The target is a sensor histidine kinase from a Calditrichota bacterium, possibly just one domain of it.

Target sequence: MQERTVDLRNLVKQIVEQKQLNANLSLEFDCTLQTTDHIPLVKVINYIMNYLSPLSSNKMEISLNAAEDSYLLSFIVATDKTELEPINEQVKTVLADYHGTLSVIHEQGKYVQIQVKFE

Starting minibinder: NSPSDGIHQRILRPMAAKAIELLRKMGRSPGELPALIEWAKKKLGTDDAADVLALVILYLRRELKKYRKRMRAAGLDPDAEN

Here is the predicted structure of the unmutated complex.
């Protein structure tokens, strides 16, 4: 199976548009991955959006930043929730195929942030 | 913190700071940023701050790569602070 280039900015924009997600986007250009199958990544992004969306009635903030050796894709919602359901561990397994790691940052009473770092 | 400091500003402020740092790494003035912003607005056909800054950052990332390549070819360390 031949690898192809996935542009993370375009992928995120397409998913946001398709879901009609209420989001502010701050997405850098030229953040690309090589993969033979991008569908599992789409499912992970959908999962993250579906996990966060019920926590807030405000716009979700989605950012994509290029560092020297990595890309950081971040999803933030404002929420006053104090308890979060655990993330499905299969998500982390899927992301490993893209050299991705997931972290959750919860500032209680303020926001929840999920970050995916692609190295 | 002002009431205008929302989550969105937490993302935009670092983007502007990143553009300034990229300029500094090449010995270029932060004063170039307004002109780069206007160039990016014209190129994209939008005033959206996030998209405009994203294009400015892309341009500067590419310029920094060229600058570093020239410095190394001249036998200099492009990341030296001296």
């Amino acid at each position: 199976m031949q690898e192809r280039t996935v542009d993370l900015r375009n992928l995120v924009k397409q998913i946001v548009e398709q879901k009609q997600l209420n989001a502010n986007l701050s997405l850098e250009f030229d953040c690309t991955l090589q993969t033979t199958d991008h569908i599992p990544l789409v499912k992970v992004i959908n999962y993250i959006m579906n996990y966060l969306s019920p926590l807030s009635s405000n716009k979700m903030e989605i950012s994509l930043n290029a560092a020297e050796d990595s890309y950081l894709l971040s999803f933030i919602v404002a929420t006053d929730k104090t308890e979060l359901e655990p993330i499905n561990e299969q998500v982390k397994t899927v992301l490993a195929d893209y050299h991705g790691t997931l972290s959750v940052i919860h500032e209680q009473g303020k926001y929840v942030q999920i970050q995916v770092k692609f190295e | 913190n002002s009431p205008s400091d929302g989550i969105h500003q937490r993302i935009l402020r670092p983007m502007a700071a990143k553009a300034i740092e990229l300029l500094r790494k090449m010995g270029r003035s932060p004063g170039e940023l307004p002109a780069l912003i206007e160039w990016a607005k014209k190129k994209l056909g939008t005033d959206d701050a996030a998209d405009v800054l994203a294009l400015v950052i892309l341009y500067l990332r590419r310029e920094l790569k060229k600058y570093r390549k020239r410095m190394r070819a001249a036998g200099l360390d492009p990341d030296a602070e001296n």

All structures and effects described here come from computational prediction and may not reflect real binding.

## Variant 1: I11Q and A54I

With I11Q and A54I, the binder's predicted affinity fell sharply. In the starting design, which served as the reference, I11 on helix 1 had rested against target E61 and S63, and A54 on helix 3 against target F29. The variant could not be placed reliably on the target. Making a packing residue polar and enlarging a small one could each have disturbed the fit.

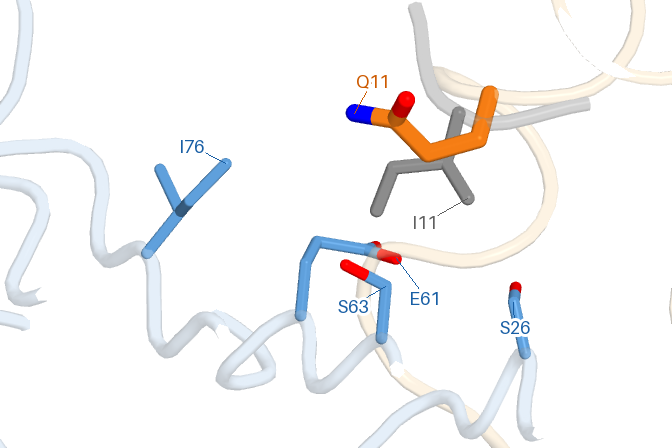
I11Q laid onto the reference pose near target S26, E61, S63 and I76, with the old side chain gray, the new one orange and target residues blue. Dashes in these pictures mark polar contacts in a single prediction; a bond that most other predictions lack is treated as absent in the text.

## Variant 2: I7V and D51H

Next to the reference, the I7V/D51H variant was predicted to bind far worse. Binder I7 had packed against target E61, I76 and A78, and the shorter valine no longer reached A78. Binder D51 had formed a salt bridge with target R9, whereas histidine, lacking the negative charge, only grazed R9 and F29. Either loss may have mattered, despite a new contact between binder I11 and target I76.

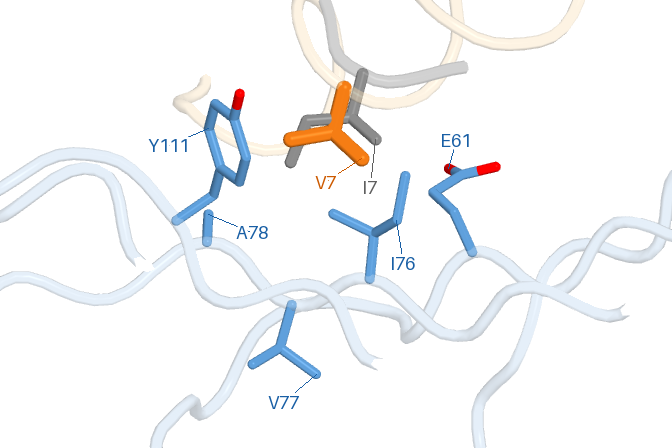
I7V with target E61, I76, A78 and Y111.

## Variant 3: G6E and M26I

Modelled with the target, the G6E/M26I variant appeared to be a stronger binder. Neither helix 1 position touched the target consistently before or after, so contacts did not explain the gain. Glutamate favors a helix more than glycine does, which may have steadied the binding surface. Both mutations were carried into the new reference.

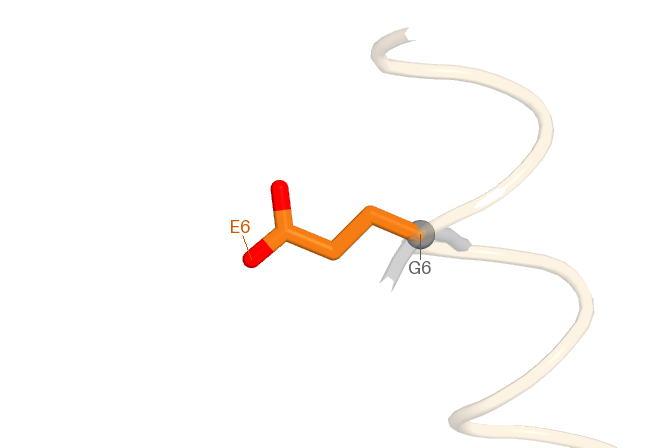
G6E, with no target residue close enough to show.

## Variant 4: K25E and R61E

As a result of K25E and R61E, computed affinity dropped steeply. Binder position 25 had no lasting target contact in either form. Binder R61, on helix 3, had made a salt bridge with target E28, hydrogen bonded to the backbone of F29 and D30, and leaned on A66. Glutamate gave all this up and put a negative charge beside E28, making R61E the likelier cause.

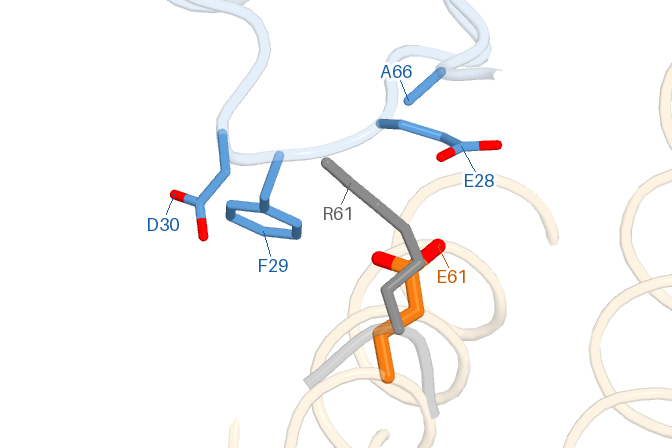
R61E with target E28, F29, D30 and A66.

## Variant 5: S4A and L58A

When the binder carried S4A and L58A, its predicted affinity held roughly steady. Binder S4 had touched target N58 and hydrogen bonded to E61, but alanine only brushed that area. At binder position 58, alanine kept leucine's contact with target F29 but not D30.

Binder R61 also lost its links to target E28 and the D30 backbone. Meanwhile, binder K25 paired with target E68 and binder L55 met target F29, perhaps compensating. The reference was unchanged.

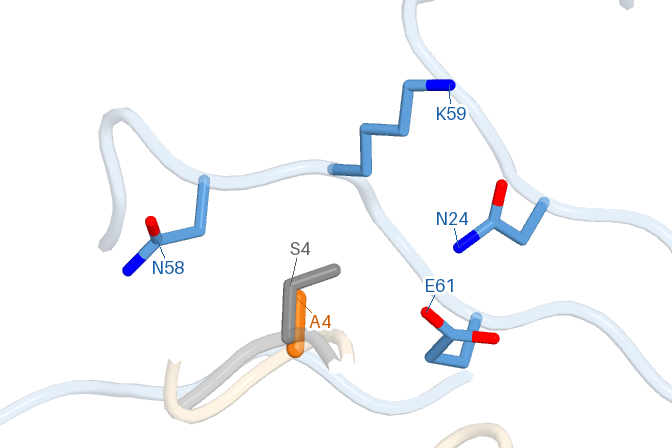
S4A with target N24, N58, K59 and E61.

## Variant 6: K18A and R62E

Compared with the reference, K18A/R62E bound much more weakly in the model. Binder K18, on helix 1, had formed a salt bridge with target E28 and a hydrogen bond to the A66 backbone, while binder R62 had paired with target D30. Neither replacement kept a stable contact. Removing two positive charges and adding a negative one probably suited this acidic patch poorly.

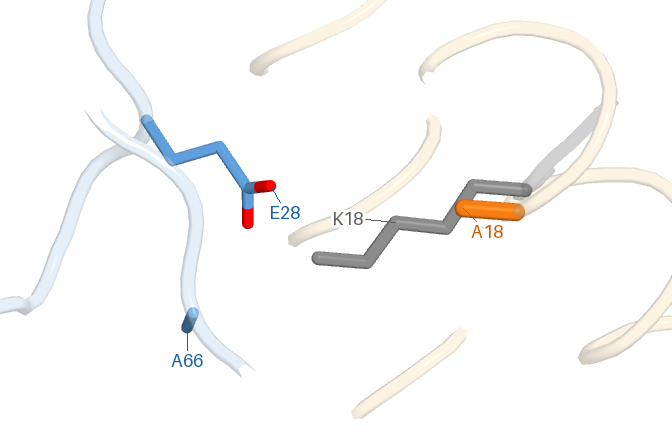
K18A with target E28 and A66.

## Variant 7: K18H and L58W

In the modelled complex, the K18H/L58W variant looked like a far weaker binder. Histidine, shorter than lysine and mostly neutral, scarcely reached target E28 and A66. Tryptophan lay against target F29 and D30 as leucine had, but binder R61 and R62 lost their salt bridges to target E28 and D30. The large ring may have crowded these neighbors, though its effect could not be separated from that of K18H.

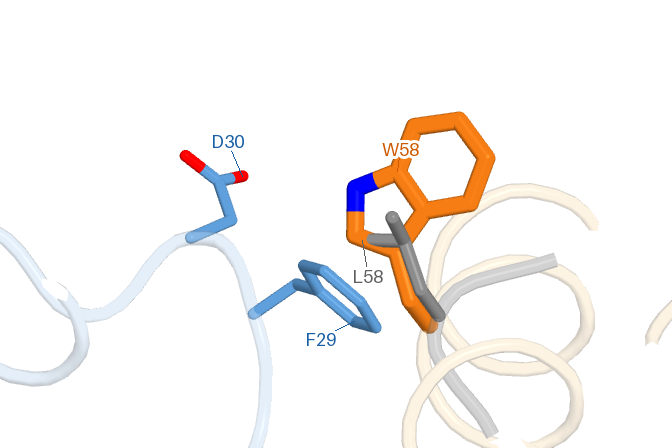
L58W with target F29 and D30.

## Variant 8: K18H and R61D

K18H and R61D together caused a large decrease in predicted affinity. No dependable binding pose emerged, so the new contacts were unknown. The mutations removed both binder side chains that had formed salt bridges with target E28, and aspartate would be expected to repel that residue.

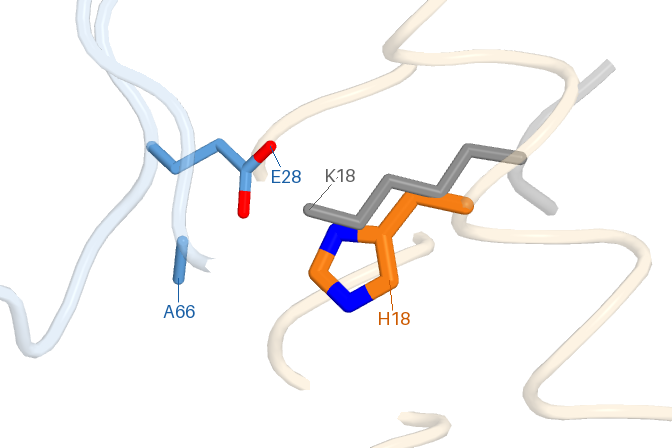
K18H with target E28 and A66.

## Variant 9: K18Q and R62Y

Given K18Q and R62Y, the binder was expected to lose much of its affinity. Neither new residue engaged the target steadily, so the salt bridges to target E28 and D30 from these positions disappeared. Binder R61 also traded its backbone hydrogen bonds at target F29 and D30 for one at A66. Both replacements can donate hydrogen bonds, which suggested that polarity without charge was not enough here.

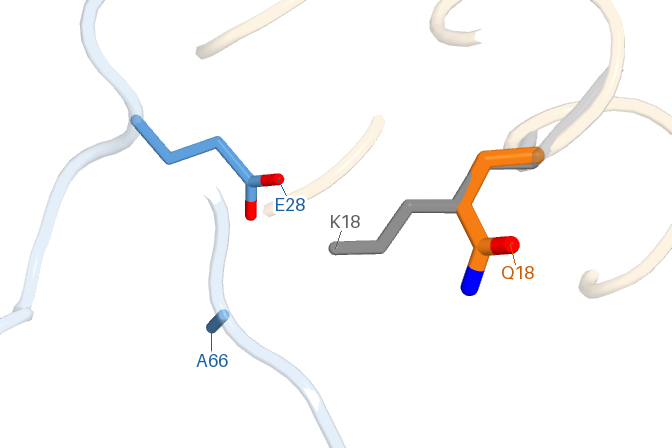
K18Q with target E28 and A66.

## Variant 10: S4R and A54G

Against the reference, S4R/A54G was computed to bind far less well. Arginine lost serine's contacts with target N58 and E61 and only skimmed K59, a like charge. Glycine, without alanine's methyl group, hardly met target F29 and may also have loosened helix 3. Binder H8 stopped packing against target N24 and E61 as well.

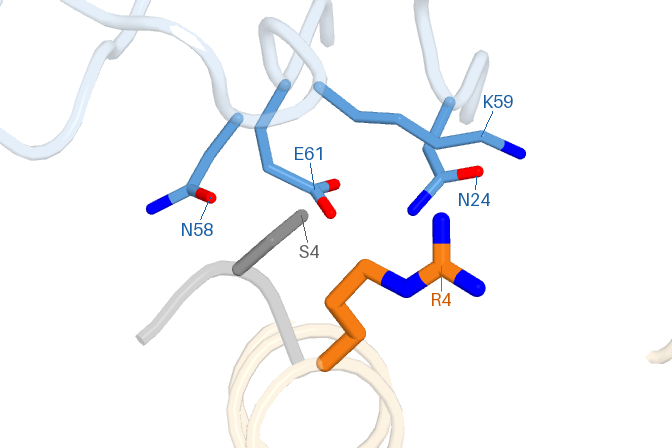
S4R with target N24, N58, K59 and E61.

## Variant 11: K18S and I57V

The K18S/I57V variant came out of the modelling as a much weaker binder. Serine made neither of lysine's bonds to target E28 and A66, and valine on helix 3 only grazed E28, where isoleucine had packed. Binder I11 and M15 picked up contacts with target S26, but these apparently did not offset the weaker hold on E28.

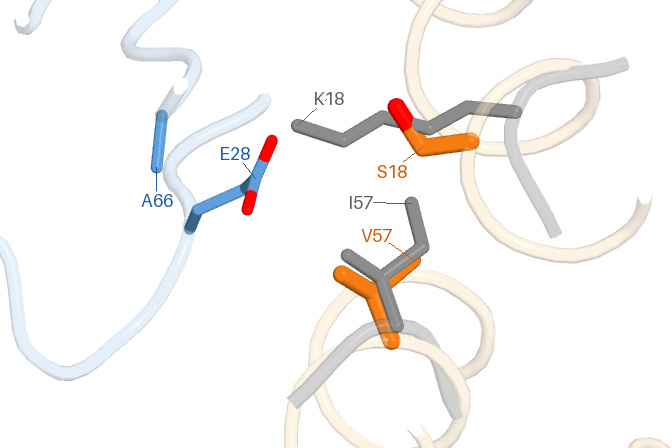
K18S and I57V with target E28 and A66.

## Variant 12: P14Q and M71R

Following P14Q and M71R, predicted affinity increased. Neither position contacted the target steadily, before or after. Elsewhere, binder K18 gained a hydrogen bond to target N65, binder S4 gained contact with target K59 while losing its bond to E61, and binder I11 left target S63.

Replacing a proline within helix 1 may have let the helix settle better, and arginine may have complemented the target's acidic residues from a distance. Neither mutation was tested alone, and both entered the new reference.

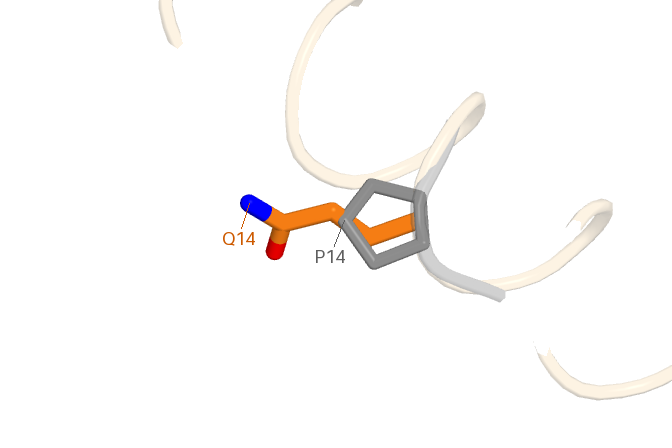
P14Q, with no target residue near enough to draw.

## Variant 13: A50G and A54W

With A50G and A54W in place, the binder's computed affinity fell a long way. Glycine nearly lost alanine's contact with target S26. Tryptophan spread from target F29 across S26, L27, E28 and N65, and hydrogen bonded to the S26 backbone. However, binder K18 lost its bonds to target E28 and N65, and binder I7 left target A78. The ring seemed to win its contacts by displacing more useful ones.

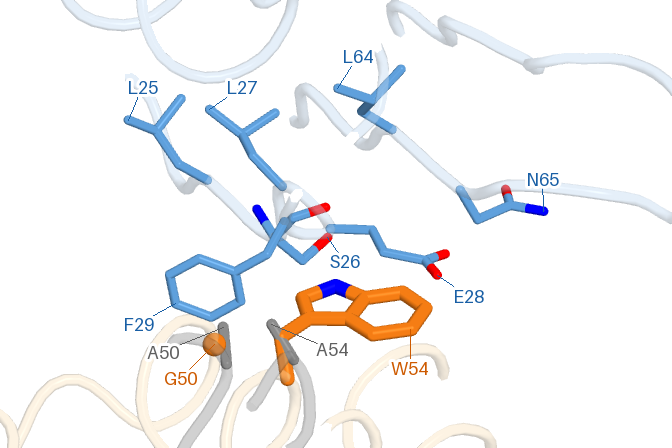
A54W and A50G with target S26, L27, E28, F29 and N65.

## Variant 14: A50R and I57S

Relative to the reference, A50R/I57S was predicted to bind worse. Arginine kept the contact with target S26 and added a hydrogen bond to N24, while serine replaced isoleucine's packing on target E28 with a hydrogen bond. Exposed hydrogen bonds compete with water and may have been a poor trade for that packing. Binder S4 and I11 also lost touch with target K59 and E61, respectively.

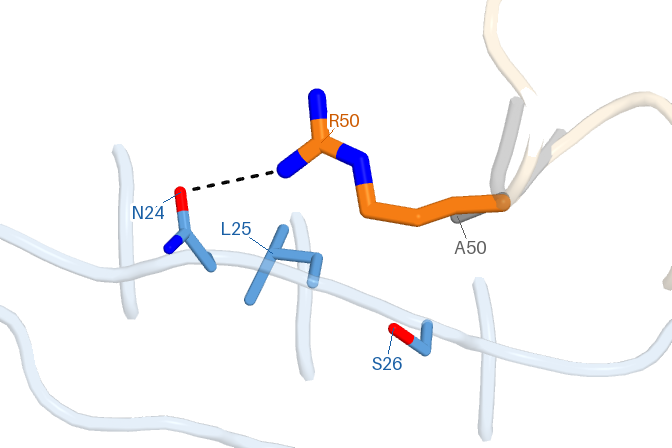
A50R with target N24, L25 and S26.

## Variant 15: E21R and R62K

Modelled on the target, the E21R/R62K variant seemed about as good a binder as the reference, which was retained. Binder position 21 made no consistent contact either way. Binder R62 only brushed target D30 in this reference, so lysine had little to lose by making no stable contact, and it preserved the positive charge.

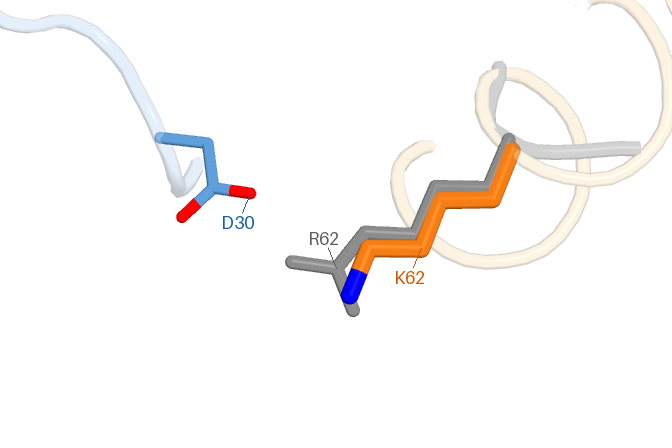
R62K with target D30.

## Variant 16: H8F and R10K

After H8F and R10K, predicted affinity stayed about level. Phenylalanine kept histidine's packing on target N24 but lost both the packing and the hydrogen bond at E61, suggesting that this bond was dispensable. Binder R10 had only grazed target I76 and Y111, and lysine made no steady contact. The reference stayed in place.

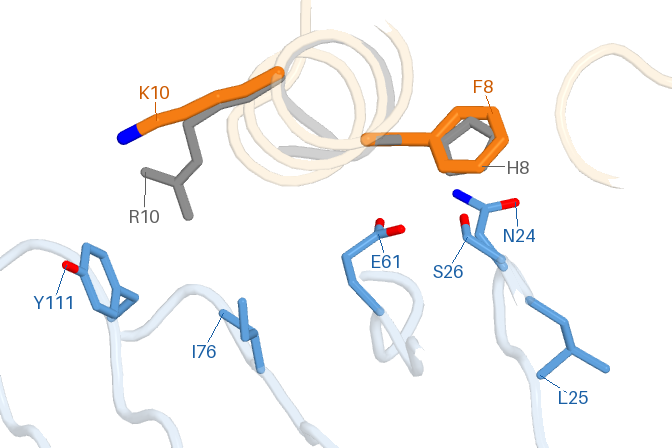
H8F and R10K with target N24, E61, I76 and Y111.

## Variant 17: S2H and A50F

Carrying S2H and A50F, the binder had a lower predicted affinity. Histidine, in the N-terminal loop, lost serine's faint contact with target N58. Phenylalanine packed on target S26 just as alanine had, gaining no new partner for its bulk. Binder H8 gained a hydrogen bond to target N24, but binder S4 and I11 came away from target K59 and E61. The same losses had accompanied A50R, so a large residue at position 50 may have shifted helix 1.

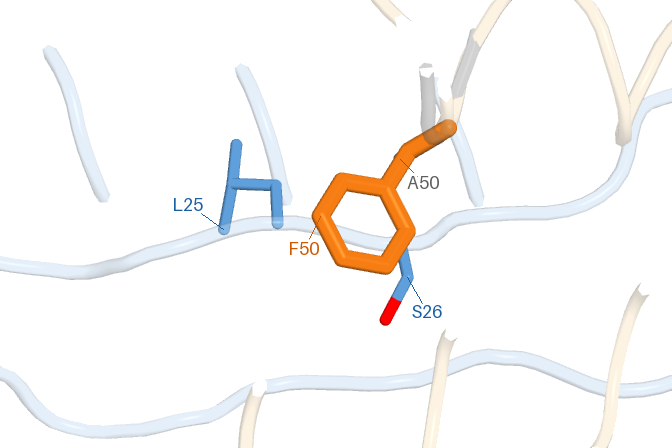
A50F with target L25 and S26.

## What the predictions favor

The best design was variant 12, which carried G6E, M26I, P14Q and M71R and had a confidently modelled interface. It was predicted to bind far better than the starting design, although none of these four residues steadily touched the target.

Final sequence: NSPSDEIHQRILRQMAAKAIELLRKIGRSPGELPALIEWAKKKLGTDDAADVLALVILYLRRELKKYRKRRRAAGLDPDAEN

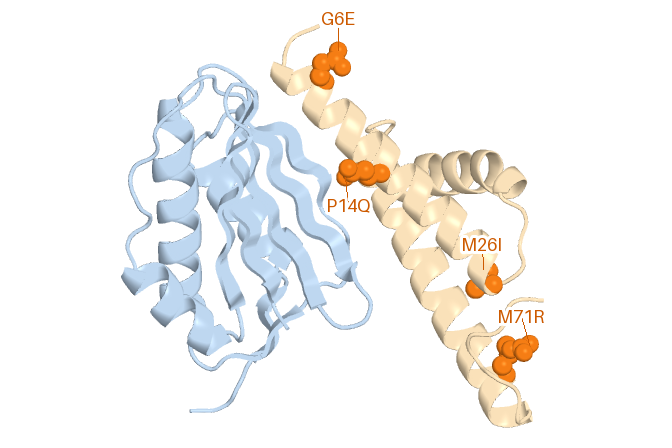
The final complex, with the target pale blue, the binder pale orange and the side chains that differ from the start as orange spheres.

Because the mutations came in pairs, preferences at single positions are inferences. The predictions favor long, positive side chains at binder positions 18 and 61, where lysine and arginine meet target E28 and the nearby backbone. Every variant replacing either fared far worse. They also favor keeping binder D51 opposite target R9 and a basic residue at position 62. Binder R68, paired with target E68, was never varied.

For packing, the models favor isoleucine at binder positions 7, 11 and 57, against target I76 and A78, E61, and E28, respectively. Alanine suits positions 50 and 54, facing target S26 and F29, where both glycine and larger residues appeared only in variants predicted to be weaker. Binder S4, H8 and L58 tolerated some substitutions.

The things to avoid are negative charge near target E28 and D30, and bulk that adds contacts while disturbing existing ones. Further predicted gains may lie in helix-friendly changes outside the contact surface.